Client: How does a nanobody grip a surface where acidic and basic side chains sit among exposed hydrophobic ones? Burying a charge costs energy unless it finds a partner. My target is a K Homology domain-containing protein from unclassified Methanosarcinales.

Its sequence is: MLRVADVINAIGRGFSPENAFLLLDDESLLFDVISIAHLTPKTLKRIKGRVIGRNGRTRRVIEDVTGVKISVYGKSIGIIGYPHQAIAAHDAIEMLINGSPHSAVYSFLEKKQRAEERFFFADDKRR

The starting nanobody is: QVQLVESGGGLVQAGGSLRLSCTASGRTSSIQRMAWFRQAPGKEREFLATVRQVTGSTYYMDSVKGRFTISRDKGKNTVYLQMDSLKPEDTAVYYCTATLYLSPRPDYWGQGTQVTVSS

Structure prediction before any mutation:
């Protein structure tokens, strides 16, 4: 339908215009949203803190392993990335929401990284 | 923009070792991972090894696993490829690459450094 709507929604959820506009450039990129609007204000704050981590470290690790960009804004967590990468990031964030220790989340991502490294050779042909 | 400069190539006898270096400059904060590729004359470009910028985790293709080691300095602007037990079939131009976030392939390539392994 409207990739433009995805761009607008991504900007509204805290992504830079540069990253959001990539959704128009590459139809393979996904914009995924995990809603946490059902949580109490106290739980919401705690979960956002867990996903971001001290000095943003947890978010940066997830982004580093998967190659996605993550935005924690308002009552949602947004993900921009290619399908396999976005799925791994989504699963890692769900583990954090469900209370998994950060070490378990990082171990999960390490396993996914080993399975996905061959995608580094993904076809050079764009479009 | 990111610029990549490789060094350390040269001529070495079979069974020998070389250490390649690659220094990144420019907007290095947007780099998600760095990697080494090689290309022998008349052959397709071959991915060898990669290292992630934040975690430092590494991955190797089976063809070089156990013989090559990718590493980086603590500043994370320089990556190395330690090549041991070199064989004549390792003769190629070796390229350093940098891949940005949200990119399916390397965005930046170095000029390449020649490695020649004699028998």
């Amino acid at each position: 339908m409207l990739r433009v709507a995805d761009v607008i929604n991504a900007i509204g959820r805290g992504f830079s215009p540069e990253n959001a506009f990539l959704l128009l450039d590459d139809e393979s990129l996904l914009f995924d949203v995990i809603s946490i609007a059902h949580l109490t204000p106290k739980t919401l704050k705690r979960i956002k803190g867990r996903v971001i981590g001290r000095n943003g470290r947890t978010r940066r690790v997830i982004e580093d392993v998967t190659g996605v960009k993550i935005s924690v804004y308002g009552k949602s967590i947004g993900i921009i990335g290619y399908p396999h990468q976005a799925i791994a990031a989504h699963d890692a964030i769900e583990m954090l929401i469900n209370g998994s220790p950060h070490s378990a989340v990082y171990s999960f991502l390490e396993k996914k990284q080993r399975a996905e490294e061959r995608f580094f050779f993904a076809d050079d042909k764009r479009r | 923009q990111v610029q990549l400069v490789e060094s350390g190539g040269g001529l070495v006898q079979a069974g020998g070792s070389l250490r390649l270096s690659c220094t990144a400059s420019g907007r290095t904060s947007s780099i998600q991972r760095m990697a080494w590729f090689r290309q022998a004359p008349g052959k397709e470009r071959e991915f060898l090894a990669t290292v992630r910028q934040v975690t430092g985790s590494t991955y190797y293709m089976d063809s070089v696993k156990g013989r090559f080691t990718i590493s980086r300095d603590k500043g994370k602007n320089t990556v190395y490829l330690q090549m041991d037990s070199l064989k004549p079939e390792d003769t190629a131009v070796y390229y350093c690459t940098a891949t940005l976030y949200l990119s399916p392939r390397p965005d930046y390539w170095g000029q390449g450094t020649q490695v020649t392994v004699s028998s």

Consultant: It has to match polar groups while covering nonpolar ones. In the starting model, CDR2 lies against the target's helices around Asp64 and Glu117, CDR1 reaches those same acids, CDR3 meets the loop and strand around Gly67 and Lys69, and the framework covers target Phe121. All the structures here are computational predictions, and each effect is judged from the modelled interface rather than measured.

Client: What does Gln53→Met do in CDR2?

Consultant: Predicted binding is essentially unchanged, so the starting design stays. The binder's Gln53 hydrogen-bonds to target Asp64 through its backbone, whereas methionine only grazes that residue. The salt bridge from binder Arg33 to target Glu117 also disappears. The contacts don't explain why these losses cost so little.

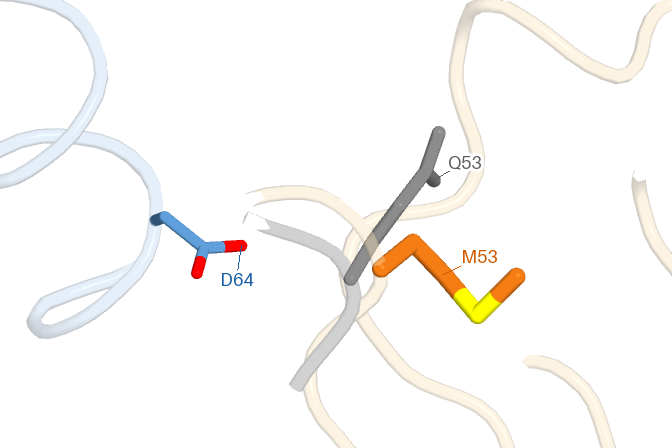
Gln53→Met beside target Asp64, with the old side chain in gray, the new one in orange and target residues in blue. Only one of the repeated predictions is pictured each time, with dashes for its possible hydrogen bonds; the text follows the consensus of the predictions, so the two can differ.

Client: And Tyr59→Lys, further along CDR2?

Consultant: The predicted effect is strongly negative. Tyrosine rests against target Glu117, and with lysine the nanobody has no reliable placement. Lysine could in principle pair with that acid, but a flexible charged chain may be a poor substitute for a broad ring.

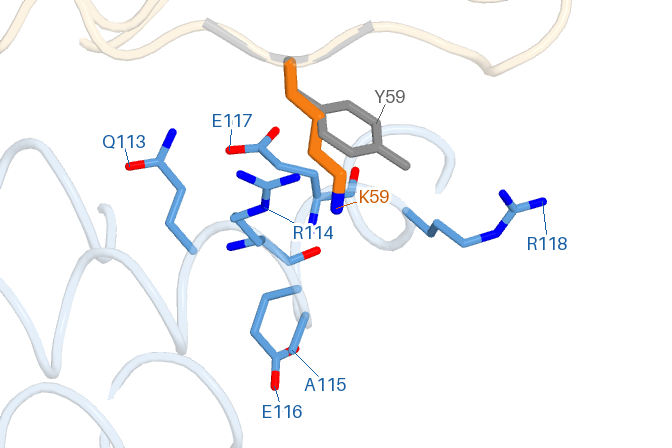
Tyr59→Lys laid onto the earlier design's pose, near target Arg114, Glu117 and Arg118.

Client: How about Arg105→Lys in CDR3?

Consultant: Expected affinity stays about the same, and the mutation is not kept. Arginine only brushes target Asp124 and Arg126, and lysine makes no lasting contact. Exchanging similar charges at the rim of the interface probably disturbs little.

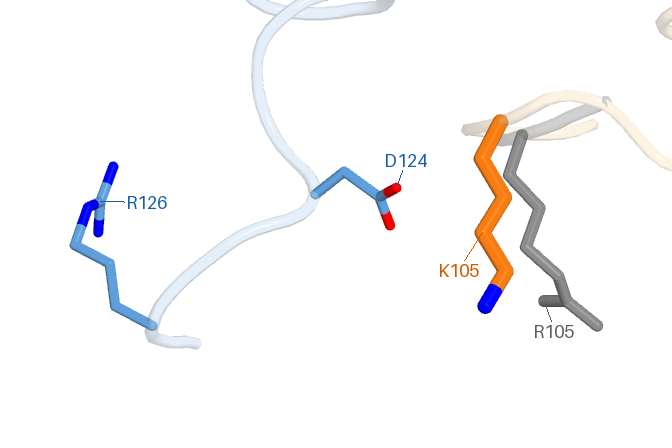
Arg105→Lys with target Asp124 and Arg126.

Client: What happens with Arg33→Pro/Ser57→Pro, in CDR1 and CDR2?

Consultant: This is expected to be a far weaker binder. It gives up Arg33's salt bridge to target Glu117 and Ser57's hydrogen bond to target Gln113, and no convincing complex emerges. Proline also restricts the backbone and removes its amide hydrogen, so either mutation could be responsible.

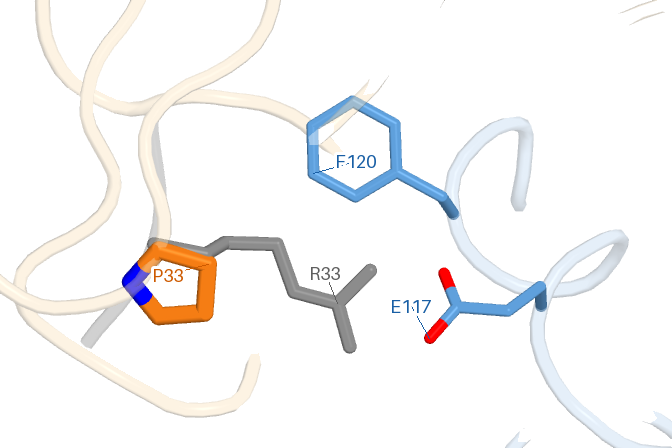
Arg33→Pro overlaid on the earlier design's pose, with target Glu117 and Phe120.

Client: What about Val54→Lys in CDR2?

Consultant: Predicted binding is sharply reduced. Valine sits against target Asp64 while its backbone hydrogen-bonds to it, and the lysine variant cannot be placed with confidence. A compact side chain may help shape this turn in a way that an attractive charge cannot replace.

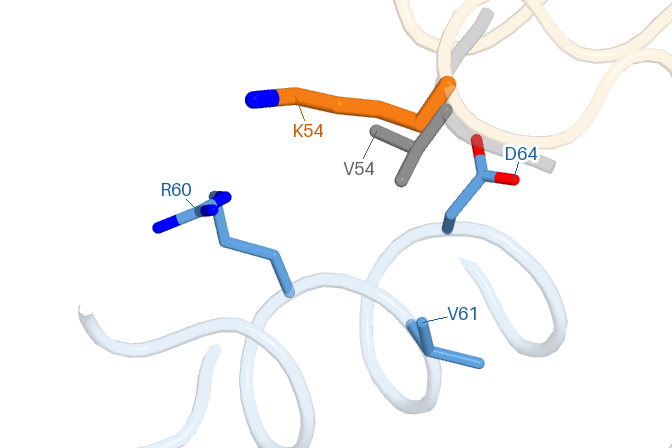
Val54→Lys superimposed on the earlier design's pose, near target Arg60, Val61 and Asp64.

Client: Back in CDR3, what does Tyr101→Arg do?

Consultant: It underperforms badly in silico. Tyrosine lies across target Glu63, Gly67 and Lys69, while arginine leaves the binding mode uncertain. That patch carries both charges, so it may suit a neutral ring better than a cation.

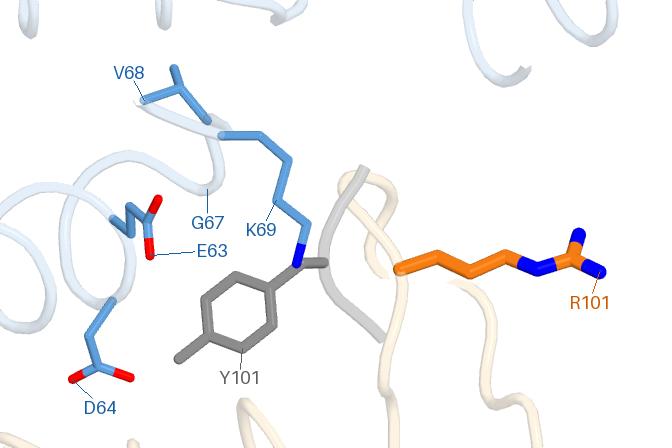
Tyr101→Arg with target Glu63, Gly67 and Lys69.

Client: And Tyr101→Leu?

Consultant: That is expected to reduce affinity greatly, and no dependable pose replaces the tyrosine's contacts. Leucine is uncharged, so charge alone cannot account for both results. Being shorter and branched, it probably cannot cover the patch as a flat ring does.

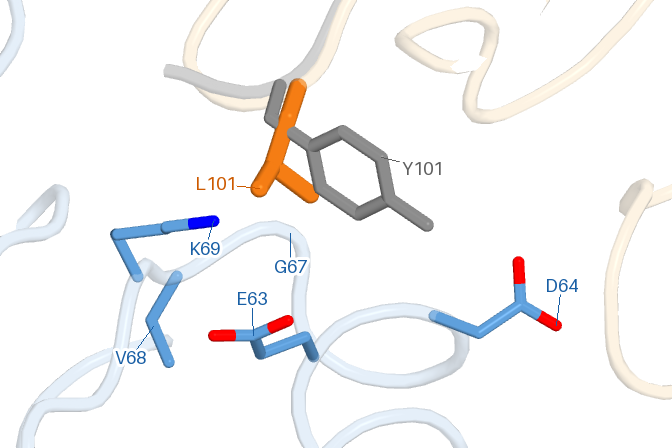
Tyr101→Leu beside target Glu63, Gly67 and Lys69.

Client: What about its neighbour, with Leu102→Asn?

Consultant: The predicted effect is large and negative. Leucine nestles among target Asn19, Leu22, Val68, Lys69 and Ile80, with a backbone-to-backbone hydrogen bond to Gly67. The asparagine variant finds no clear position, plausibly because a polar amide gives up water for little return in this largely nonpolar hollow.

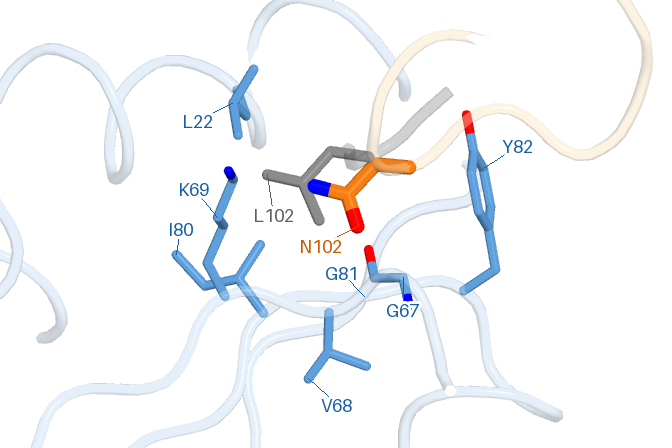
Leu102→Asn among target Leu22, Gly67, Val68, Lys69 and Ile80.

Client: How does Tyr101→Gln fare?

Consultant: It is expected to be a much weaker binder, with no trustworthy pose. Glutamine can hydrogen-bond, but apparently cannot reproduce the packing over target Glu63, Gly67 and Lys69. Charged, aliphatic and polar replacements all lose here, which points to the aromatic ring.

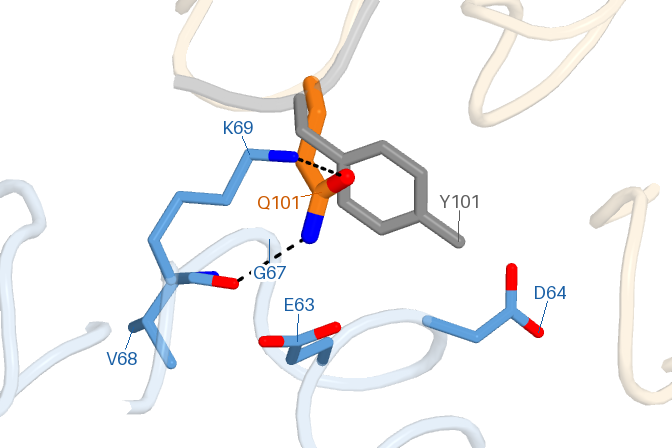
Tyr101→Gln near target Glu63, Gly67 and Lys69.

Client: The next step is Ala35→Arg/Tyr59→Arg, in CDR1 and CDR2. What happens?

Consultant: Predicted binding is greatly reduced. Binder Ala35 has no stable contact, Tyr59 leans on target Glu117, and the variant has no well-defined complex. Crowding at position 35 or loss of the ring could explain it, but this step cannot separate them.

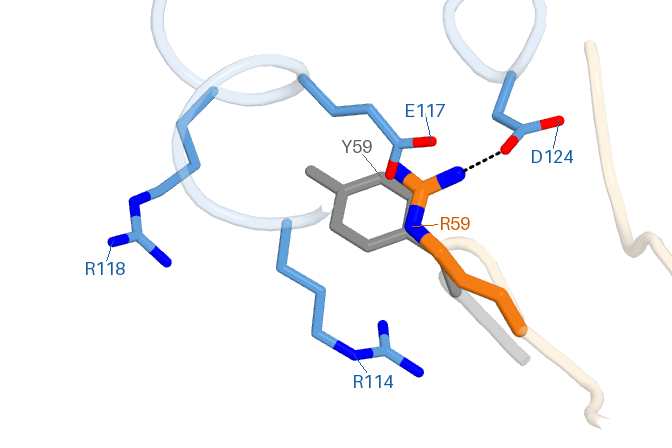
Tyr59→Arg with target Arg114, Glu117, Arg118 and Asp124.

Client: And Arg33→Ser/Tyr59→Arg?

Consultant: This pair underperforms by a wide margin in silico. Both original residues engage target Glu117, one by charge and one by packing, and without them the placement is unreliable. Serine cannot form a salt bridge, and the new arginine seemingly does not compensate.

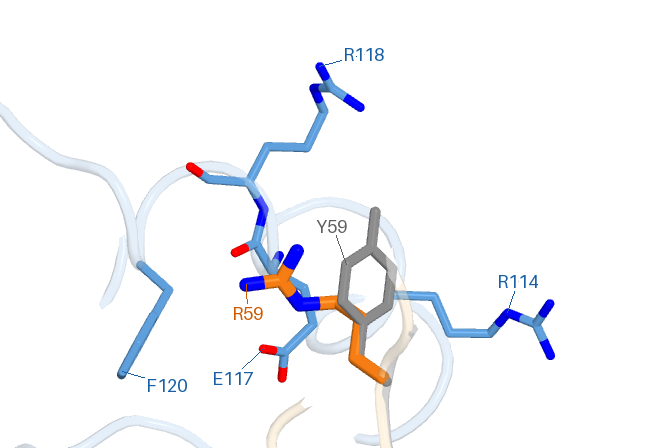
Tyr59→Arg laid onto the earlier design's pose, near target Arg114, Glu117, Arg118 and Phe120.

Client: What about Tyr59→Arg/Arg105→Leu?

Consultant: It is expected to reduce affinity, though less severely. Binder Arg59 replaces tyrosine's packing with a salt bridge to target Glu117, but presses against the like charge of target Arg114. Leu105 trades a marginal contact for another, with target Phe119.

Elsewhere, binder Arg33 loses its salt bridge and Gln53 its backbone bond to target Asp64. Binder Leu102 leaves target Asn19 and gains a backbone bond to target Tyr82. Repulsion and competition for Glu117 are plausible costs, although neither mutation is isolated.

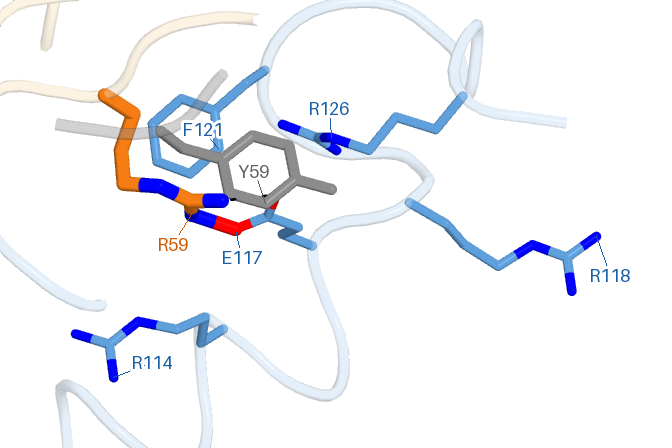
Tyr59→Arg with target Arg114, Glu117, Arg118 and Phe121.

Client: What does Arg33→Trp do by itself?

Consultant: Predicted binding is reduced drastically, so the starting design remains the best design so far. Tryptophan cannot supply the charge that pairs with target Glu117, and no credible pose results. Its bulk may add to the problem.

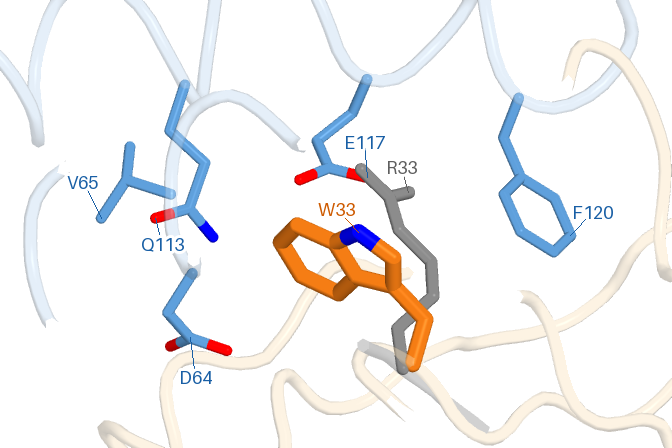
Arg33→Trp overlaid on the earlier design's pose, near target Val65, Glu117 and Phe120.

Client: How about Gln53→Met/Pro104→Arg, in CDR2 and CDR3?

Consultant: It outperforms the starting design in silico and becomes the best design so far. Arg104 rests on target Tyr82, as proline does, while Met53 only skims target Asp64 in place of the earlier backbone bond. Binder Arg52 loses its hydrogen bonds to the backbone of target Asp64 and Val65.

These contacts don't explain the gain. Since Gln53→Met alone is neutral, Arg104 or the combination is the likely source. Arginine can stack on aromatic rings, and nearby target Asp26 might favor its charge. Both mutations carry forward.

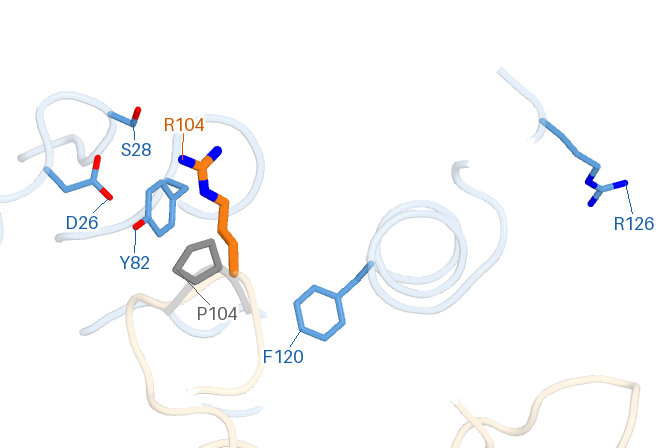
Pro104→Arg with target Asp26, Ser28 and Tyr82.

Client: On that background, what does Gln32→Gly/Val54→Tyr do in CDR1 and CDR2?

Consultant: The predicted effect is strongly negative. Binder Gln32 hydrogen-bonds to target Asp64's backbone and lies against Asp64 and Gly67, whereas glycine hardly reaches Asp64. Tyr54 keeps valine's contacts with target Arg60 and Asp64 and adds Val61.

Binder Arg52 regains its bonds to the target backbone but loses a salt bridge to target Glu110, present in the best design so far. Losing glutamine's contacts may be the main cost, though tyrosine's bulk cannot be cleared of blame.

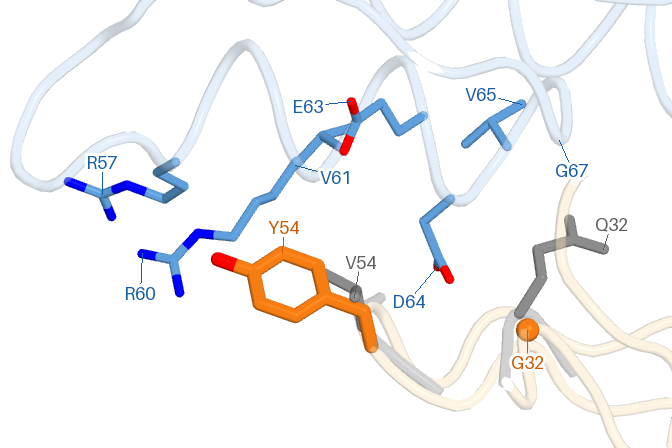
Gln32→Gly/Val54→Tyr near target Arg60, Val61, Asp64 and Gly67.

Client: And Tyr59→Gly?

Consultant: It is expected to be a weaker binder and is dropped. Packing against target Glu117 gives way to faint contact with Glu117 and Phe121, and binder Arg33 loses its salt bridge. Every variant lacking this tyrosine underperforms, suggesting that its ring supports the arrangement around Glu117.

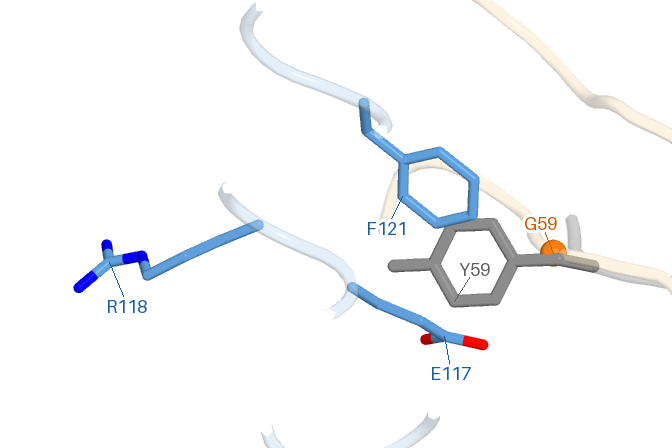
Tyr59→Gly with target Glu117, Arg118 and Phe121.

Client: What about Arg33→Val?

Consultant: It underperforms the best design so far in silico. Valine exchanges the salt bridge to target Glu117 for contact with target Phe121. Binder Thr50 now touches and hydrogen-bonds to Glu117, while binder Arg52 regains its bond to target Asp64's backbone and loses Glu110. These neutral contacts apparently cannot make up for the lost charge pairing.

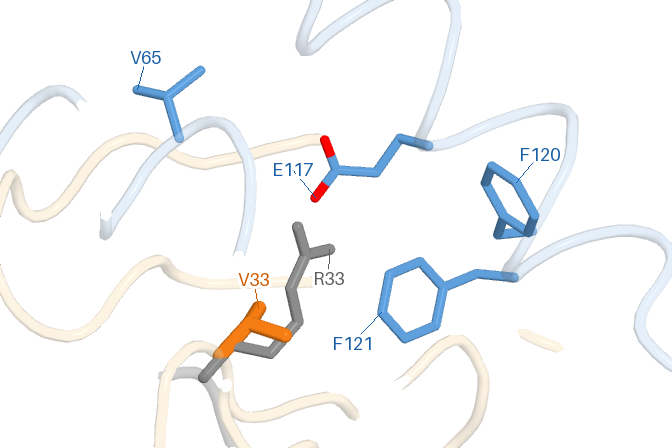
Arg33→Val beside target Val65, Glu117, Phe120 and Phe121.

Client: What does Thr50→Ser do in CDR2?

Consultant: It is expected to enhance affinity, and it is kept. Threonine sits against target Phe121, whereas serine hydrogen-bonds to target Glu117. Binder Phe47 gains contact with Glu117, and Arg52 recovers its bonds to the backbone of target Asp64 and Val65. In exchange, Arg52 releases target Glu110, and binder Val54 leaves target Arg60. Removing a methyl group may let the hydroxyl turn toward the acid while binder Arg33 keeps its salt bridge.

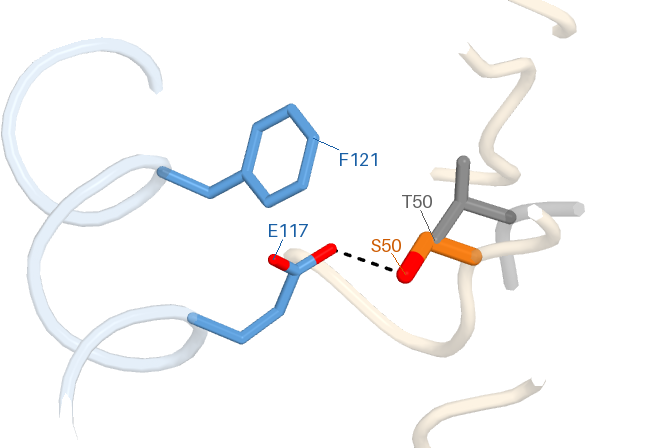
Thr50→Ser with target Glu117 and Phe121.

Client: Which design is best overall?

Consultant: The one carrying Thr50→Ser/Gln53→Met/Pro104→Arg. Its predicted binding is much improved over the start, and its interface is modelled with confidence.

Its sequence is: QVQLVESGGGLVQAGGSLRLSCTASGRTSSIQRMAWFRQAPGKEREFLASVRMVTGSTYYMDSVKGRFTISRDKGKNTVYLQMDSLKPEDTAVYYCTATLYLSRRPDYWGQGTQVTVSS

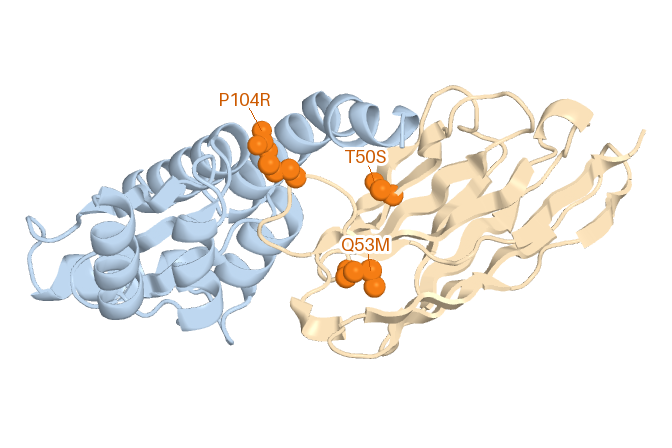
The whole final complex, with the target in pale blue, the binder in pale orange and the side chains that differ from the start as orange spheres.

Client: So what does this target want from a binder?

Consultant: The predictions favor surrounding target Glu117 with positive charge from binder Arg33 and Arg52, a small hydroxyl at position 50, and aromatic packing from Phe47 and Tyr59. Next to it, target Phe121 is covered by binder residues including Ala35, Phe37 and Phe47. Target Asp64 takes hydrogen bonds from binder Gln32, Arg52, Thr55 and the CDR2 backbone, with compact valine preferred at position 54.

In CDR3, they favor tyrosine at 101 across target Glu63, Gly67 and Lys69, and leucine at 102 in the hollow by target Leu22 and Ile80. Arginine at 104 against target Tyr82 is favored too, at least alongside binder Met53. Position 105 tolerates lysine.

They argue against replacing binder Arg33, Tyr59 or Tyr101, or making Leu102 polar. The prolines at 33 and 57, arginine at 35 and glycine at 32 are suspect, but appear only in pairs. They also discourage adding a positive charge merely because an acid is near: at binder positions 54, 59 and 101, the existing fit seems to matter more.